# Design review of a minibinder against an ArsR family regulator

The target was a bacterial DNA-binding transcriptional regulator of the ArsR family.

Target sequence: MDKQDTLAALAALSQETRLDIFRLLVEAGPEGRAVGRIGEALDLPSATLSFHLKELKHAGLVTVRRESRSLIYSASFSTMTGLIDYLTRNCCAGDPAACGIAPPTAAARKETA

Starting binder sequence: GKKEAKEFINWLFKKAEKYREEGEEELVPMYEDFPKLLKKLFEEYPDMPAEELIEKLARKAGMDKMVLEFYKKELKKMKKELN

Computed backbone of the complex, before any changes:
């Protein structure tokens, strides 16, 4: 991710409803969640949900696919990882351990499987 | 006023049809579900200016300020297209 992609993602996440939606989809994992289920979980009107999902998608934070008569939204884990990597790269004068920062690993993400 | 609110409601429904035909299903609720609610509120307040009606619906439905501003911009967009 470059600086402009990072700014777009941060701007999209800097809103309470969009942050809630993104967190829900991150927790749902790669399977994602049907749009109706997202609305029920967060008690959001359909027009409001549609607007915020559009903003998240435009920022690259979510993807959508059609399954039968449902739209399924998923978090973009590559965008999430890219955002975190941009914010932490070359940190701490080149010594992340001095700040207590460890890079994310695939093993850390599999601990909930 | 009254005529403008009715025009905006119909204009939104037409955009919902256009997006559905173009396969933009994710956008349809923004242009179909909102004007359904706005129409009900318009029937209660037929003399309320369109912008005030939008503001009132947003408060009643608990819509955030960004969603409110989006529909205010859509109203301005309609006025430009119909002039």
């Amino acid at each position: 991710m470059d600086k402009q992609d990072t700014l777009a993602a941060l701007a999209a996440l800097s809103q309470e409803t969009r942050l809630d939606i993104f967190r829900l989809l991150v927790e749902a994992g790669p399977e994602g969640r049907a749009v109706g289920r997202i609305g029920e979980a967060l008690d959001l009107p359909s027009a409001t949900l549609s607007f915020h999902l559009k903003e998240l998608k435009h920022a690259g934070l979510v993807t959508v696919r059609r399954e039968s008569r449902s739209l399924i939204y998923s978090a973009s884990f590559s965008t999430m990882t890219g955002l975190i990597d941009y914010l932490t790269r070359n940190c701490c004068a080149g010594d992340p351990a001095a700040c207590g920062i460890a890079p994310p690993t695939a093993a850390a993400r599999k601990e909930t499987a | 006023g009254k005529k403008e609110a009715k025009e905006f409601i119909n204009w939104l429904f037409k955009k919902a049809e256009k997006y559905r035909e173009e396969g933009e299903e994710e956008l349809v609720p923004m242009y179909e579900d909102f004007p359904k609610l706005l129409k009900k509120l318009f029937e209660e307040y037929p003399d309320m200016p369109a912008e005030e009606l939008i503001e009132k619906l947003a408060r009643k439905a608990g819509m955030d300020k960004m969603v409110l501003e989006f529909y205010k911009k859509e109203l301005k967009k309609m006025k430009k297209e119909l002039n």

All structures and binding outcomes described here were predicted by computation, and none was measured in an experiment.

Trial 1. M30N and V67T made two hydrophobic side chains of the starting binder polar. Met30, in helix 2, had rested against the target's Ser50, Phe51 and Lys54, and Val67, in helix 4, against its Thr48, Phe51 and His52. Predicted affinity decreased sharply, leaving the starting design as the incumbent. The variant could not be placed reliably on the target. Loss of nonpolar cover around target Phe51 was a likely cause, though the two edits were not separated.

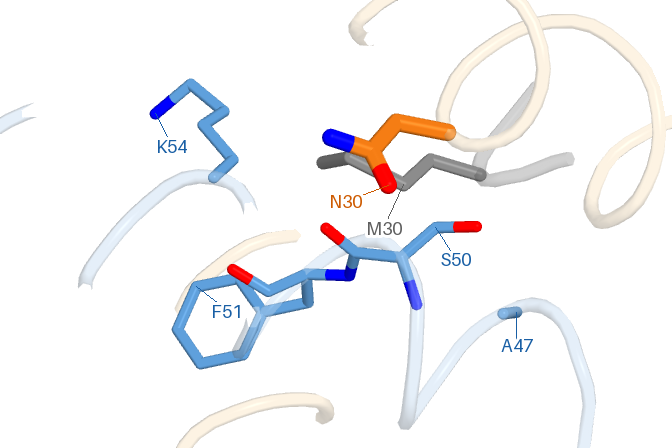
M30N beside target Ala47, Ser50, Phe51 and Lys54, with the old side chain in gray, the new one in orange and target residues in blue. In every panel, a dashed line is a polar contact in that particular model; only those that persist from model to model count as bonds in the text.

Trial 2. E26A and L27V shortened neighboring side chains in helix 2. Binder Glu26 had formed a salt bridge with target Lys57 and a hydrogen bond from its own backbone to target Ser50, while Leu27 had touched target Lys54. Predicted affinity was essentially unchanged, and the incumbent stayed. Ala26 kept the backbone bond and Val27 still reached Lys54, but the salt bridge disappeared, as did a contact between binder Met66 and target Phe51. The charge pair with Lys57 therefore seemed dispensable.

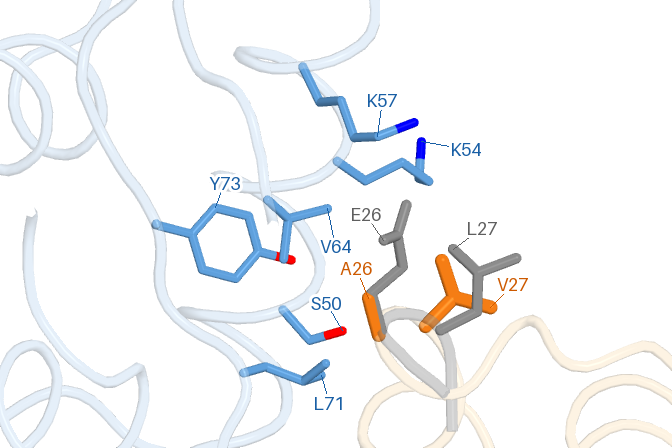
E26A and L27V with target Ser50, Lys54, Lys57, Val64, Leu71 and Tyr73.

Trial 3. L37A in helix 2 and A58V in helix 3 altered two binder residues that had no consistent contact with the target. The pair was computed to be favorable, and the variant became the incumbent. Neither new residue engaged the target steadily. Elsewhere, binder Met63 settled against target Pro45, and binder Val67 lost touch with target His52. Repacking within the binder may have adjusted its binding face, but the contacts did not show which edit mattered.

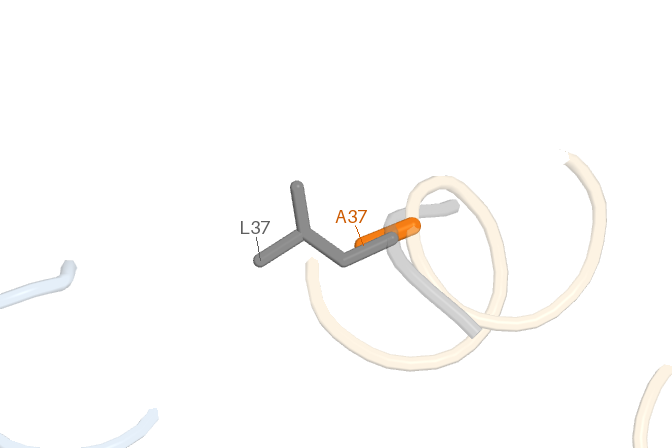
L37A in the binder, with no target residue near enough to be drawn.

Trial 4. E26D shortened an acidic side chain in helix 2, and Y71F removed a hydroxyl in helix 4. Binder Glu26 had bonded to target Ser50 and Lys57, whereas binder Tyr71 had only grazed target Ala47. A large decrease in predicted affinity followed, and both edits were dropped. Asp26 kept the Lys57 salt bridge and touched target Val64, but its backbone bond to Ser50 was gone. Binder Pro29 also left target Ser46 and Ser50, and Phe71 made no lasting contact. Helix 2 had perhaps been unseated, although an effect of Y71F could not be excluded.

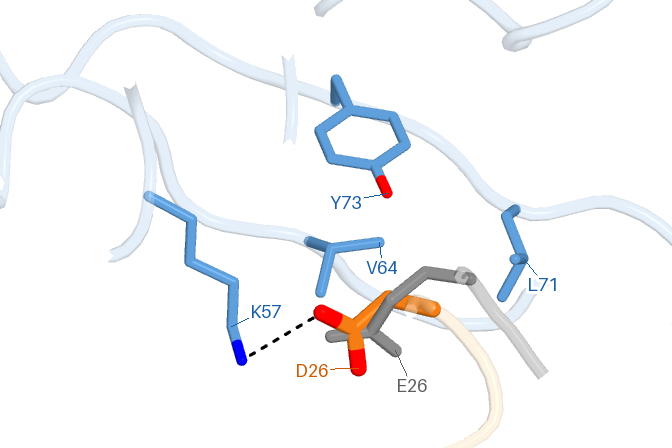
E26D with target Lys57, Val64, Leu71 and Tyr73.

Trial 5. E25V in helix 2 was combined with A61Y in helix 3. Binder Glu25 had lain against target Arg66 in a salt bridge, and Ala61 had brushed target Pro45. The combination was computed to be strongly unfavorable, so the incumbent stood. Val25 touched target Arg66 and Leu71 but offered no opposing charge, and Tyr61 still made only marginal contact with Pro45. Either the missing salt bridge or the difficulty of housing a large ring in place of alanine could have been responsible.

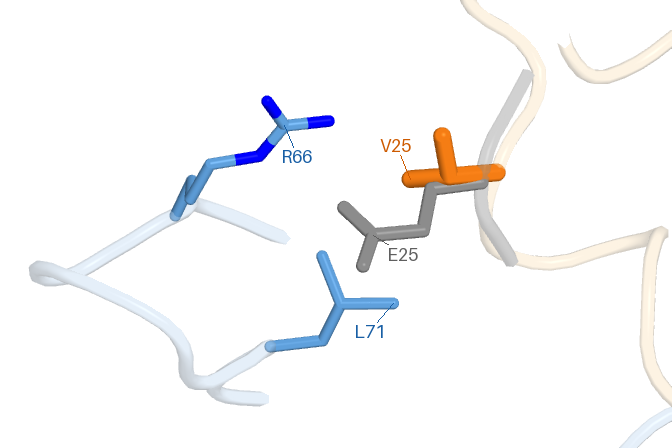
E25V with target Arg66 and Leu71.

Trial 6. M66E put a negative charge in helix 4, where binder Met66 had leaned on target Gln15 and Phe51. Predicted affinity increased greatly, and the edit joined L37A and A58V in the incumbent. Glu66 gave up the Gln15 contact, formed a salt bridge with target Arg18 and remained against Phe51. Glutamate probably suited this mixed surface because its methylene groups could lie beside the ring while its carboxylate met the arginine.

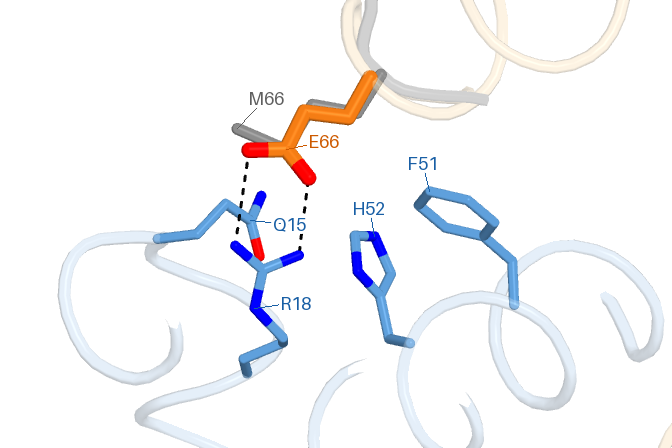
M66E with target Gln15, Arg18, Phe51 and His52.

Trial 7. F70R exchanged an aromatic ring in helix 4 for a long, positively charged side chain. Binder Phe70 had sat against target Phe51. This edit was computed to be highly unfavorable and was discarded. Arg70 still reached Phe51, but it brought its charge close to target Lys54. Repulsion, together with the loss of contact between the two rings, was the likely explanation.

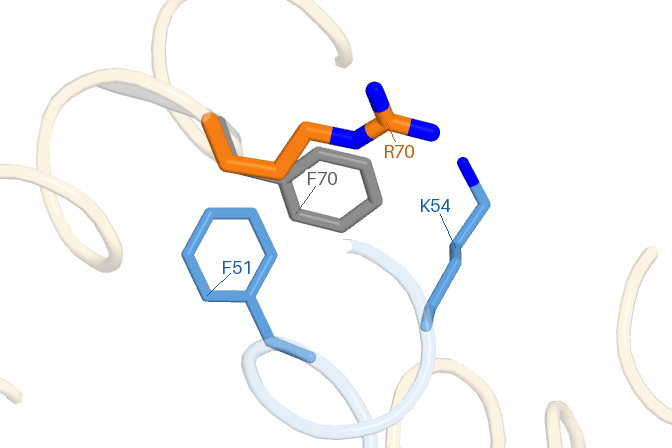
F70R with target Phe51 and Lys54.

Trial 8. F34V placed a smaller, branched residue in helix 2, where binder Phe34 had covered target Ala47. Predicted affinity decreased, and the incumbent was retained. Val34 scarcely reached Ala47. The hydrogen bond from binder Asp33 to target Ser46 was also lost, along with the contact between binder Met63 and target Pro45. These wider changes suggested that the ring had supported the surrounding interface as well as making its own contact.

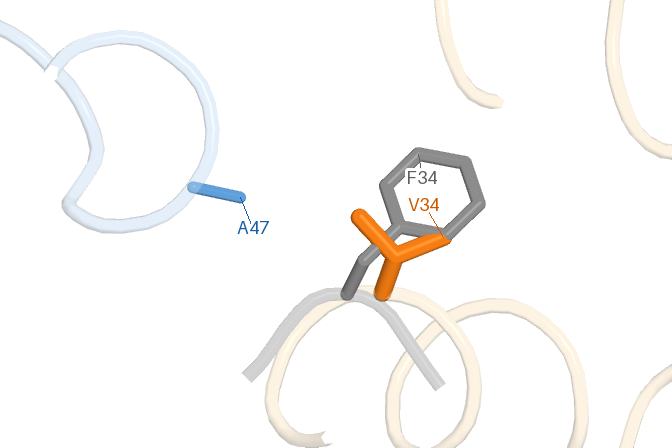
F34V with target Ala47.

Trial 9. P29L and D33N changed successive turns of helix 2. Binder Pro29 had fitted against target Ser46 and Ser50, and Asp33 had hydrogen-bonded to Ser46. Predicted affinity decreased steeply, and neither edit was kept. Leu29 touched target Val35, Ser50 and Leu71, while Asn33 touched target Ala47 and bonded to Ser50 and the Ser46 backbone. Binder Glu26 and Asp64 gained contacts too. However, the Glu26 backbone bond to Ser50 broke, and binder Met63 and Val67 parted from target Pro45 and Thr48, respectively. The binder appeared to have shifted into a position whose new contacts did not make up for the original fit.

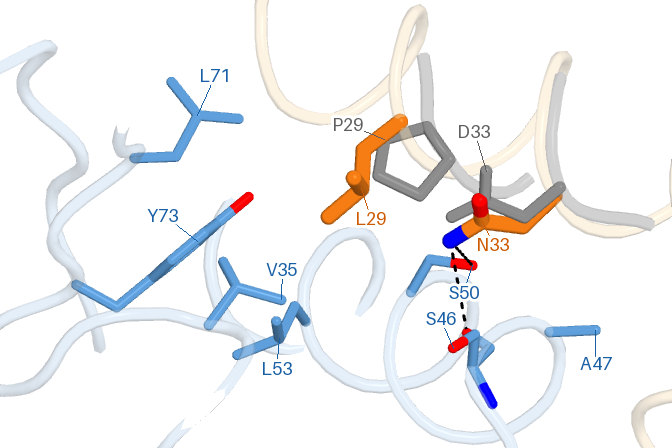
P29L and D33N, with the earlier binder overlaid on the new pose, near target residues including Val35, Ser46, Ala47, Ser50 and Leu71.

Trial 10. F34M replaced the binder ring that had rested on target Ala47 with a flexible hydrophobic chain. The substitution was computed to be very unfavorable, and the incumbent kept Phe34. Met34 made only glancing contact with Ala47. As with valine, hydrophobicity without the ring's shape seemed insufficient, though the contacts did not explain why methionine cost more.

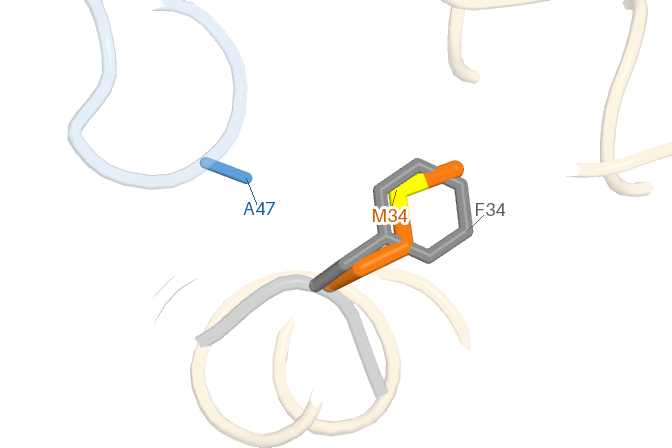
F34M with target Ala47.

Trial 11. E25N and E66H replaced acidic residues in helices 2 and 4. Binder Glu25 had paired with target Arg66 and touched target Leu71, while binder Glu66 had paired with target Arg18 and touched target Phe51. There was a large decrease in predicted affinity, and the incumbent was unchanged. No dependable bound arrangement emerged. Neither asparagine nor histidine offered a negative charge to the arginines, which plausibly explained the result, but each edit's share was unknown.

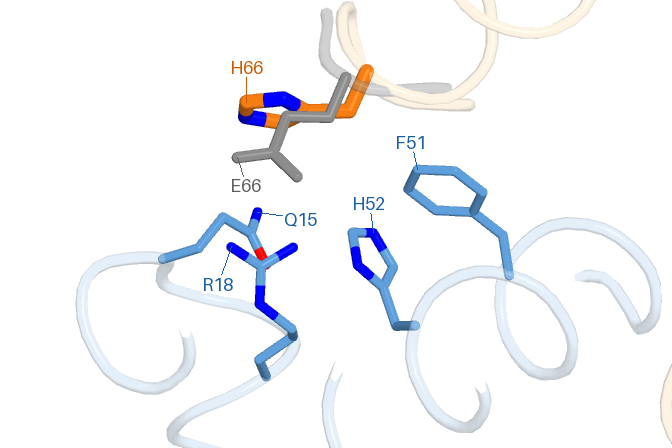
E66H with target Gln15, Arg18, Phe51 and His52.

Trial 12. F34M and F70L substituted nonaromatic hydrophobic residues for binder Phe34 and Phe70, which had contacted target Ala47 and Phe51, respectively. Together they were computed to be strongly unfavorable and were set aside. Met34 had no persistent target contact, while Leu70 still lay against Phe51. Because F34M alone had already caused a large predicted loss, this trial revealed little about leucine at position 70.

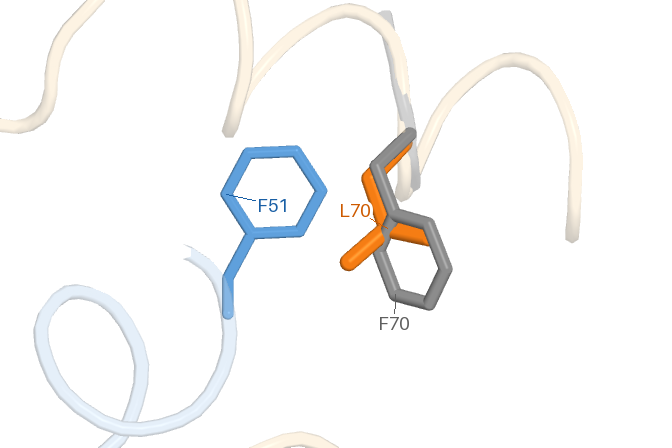
F70L with target Phe51.

Trial 13. M30Y and D33L introduced an aromatic ring and a nonpolar branch into helix 2. Binder Met30 had spanned target Ser50, Phe51 and Lys54, and Asp33 had bonded to target Ser46. Predicted affinity decreased greatly, so the incumbent remained. The modelled complex was too uncertain for contacts to be assigned. Tyrosine may have crowded a space suited to methionine, and the leucine side chain could not have supplied the hydrogen bond.

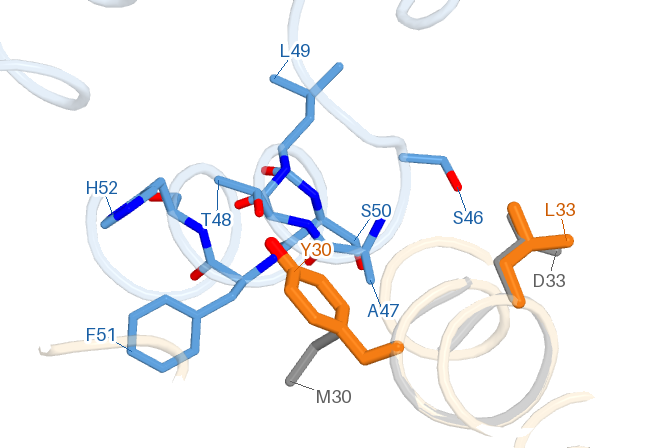
M30Y and D33L, overlaid on the earlier pose, with the target stretch from Ser46 to His52.

Trial 14. E66R reversed the charge of binder Glu66, which had formed a salt bridge with target Arg18 alongside target Phe51. The reversal was computed to be highly unfavorable and was not adopted. The variant had no trustworthy placement on the target. Repulsion from Arg18 was a reasonable inference, consistent with the predicted advantage of glutamate over neutral methionine at this position.

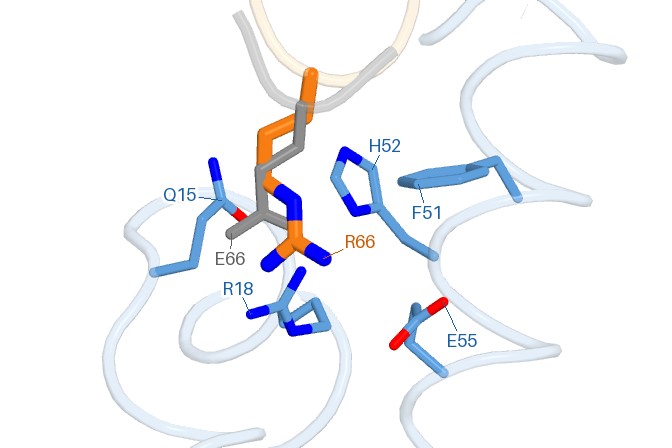
E66R with target Gln15, Arg18, Phe51, His52 and Glu55.

Trial 15. M30F and F70Y enlarged two binder residues that had both touched target Phe51, with Met30 also meeting target Ser50 and Lys54. Predicted affinity decreased sharply, and the incumbent held. The binder's position was left unresolved. A rigid ring at position 30 might have fitted poorly, or the added hydroxyl at position 70 might have been costly to bury, but the trial could not distinguish these possibilities.

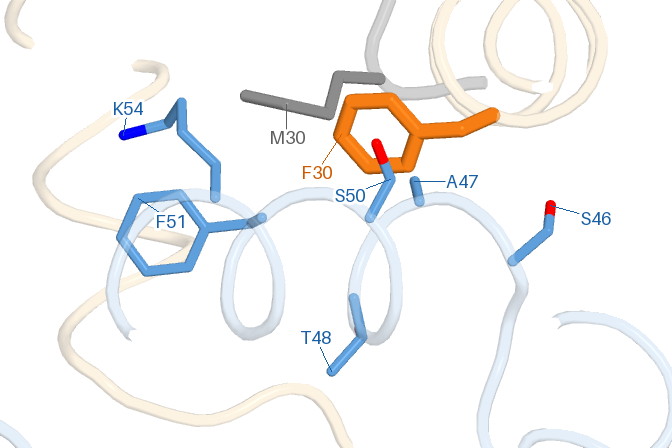
M30F, overlaid on the earlier pose, with target Ser46, Ala47, Thr48, Ser50, Phe51 and Lys54.

Trial 16. E25Y and M30Y placed two tyrosines in helix 2. Binder Glu25 had engaged target Arg66 and Leu71, and Met30 had lain across target Ser50, Phe51 and Lys54. The pair was computed to be very unfavorable, and the incumbent was kept. No reliable complex was obtained. Removal of a salt bridge and added bulk near Phe51 were both plausible causes.

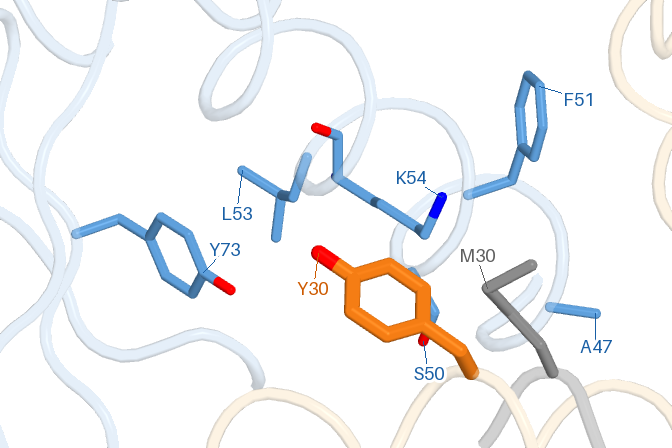
M30Y with target Ala47, Ser50, Phe51, Leu53, Lys54 and Tyr73.

The best design overall was the incumbent from trial 6, carrying L37A, A58V and M66E. Its predicted affinity was much higher than that of the starting binder, and its interface was modelled with confidence.

Final binder sequence: GKKEAKEFINWLFKKAEKYREEGEEELVPMYEDFPKALKKLFEEYPDMPAEELIEKLVRKAGMDKEVLEFYKKELKKMKKELN

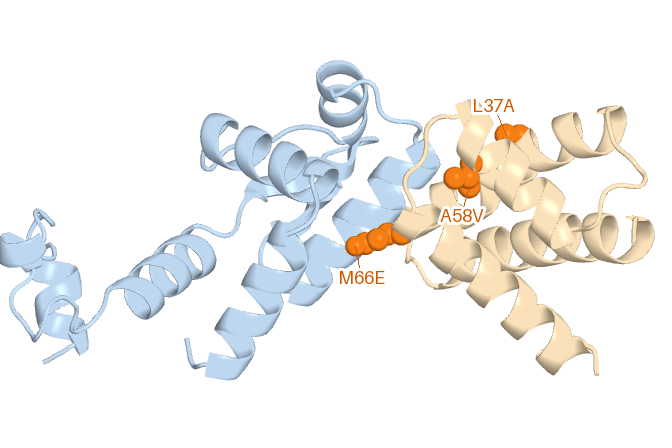
The whole final complex, with the target in pale blue, the binder in pale orange and the side chains changed by L37A, A58V and M66E as orange spheres.

The predictions favored a hydrophobic center flanked by acidic residues. Binder Met30, Val67 and Phe70 surrounded target Phe51, and the ring of binder Phe34 covered target Ala47. Binder Glu66 and Glu25 paired with target Arg18 and Arg66, respectively. Single edits gave the clearest support for glutamate at position 66, for phenylalanine at 34, and for phenylalanine over arginine at 70. The support for Glu25, Met30 and Val67 came only from paired edits, as did that for Ala37 and Val58, which made no steady target contact.

The favored designs also held helix 2 against target Ser46 and Ser50 through a compact Pro29, a hydrogen-bonding Asp33 and the backbone of residue 26. Alanine at 26 and valine at 27 were tolerated together. The predictions argued against positive charge near target Arg18 or Lys54 and against valine or methionine at binder position 34. More tentatively, they argued against polar or aromatic replacements for binder Met30, removal of the charge at position 25, and edits that gained contacts at the expense of the backbone bond to target Ser50.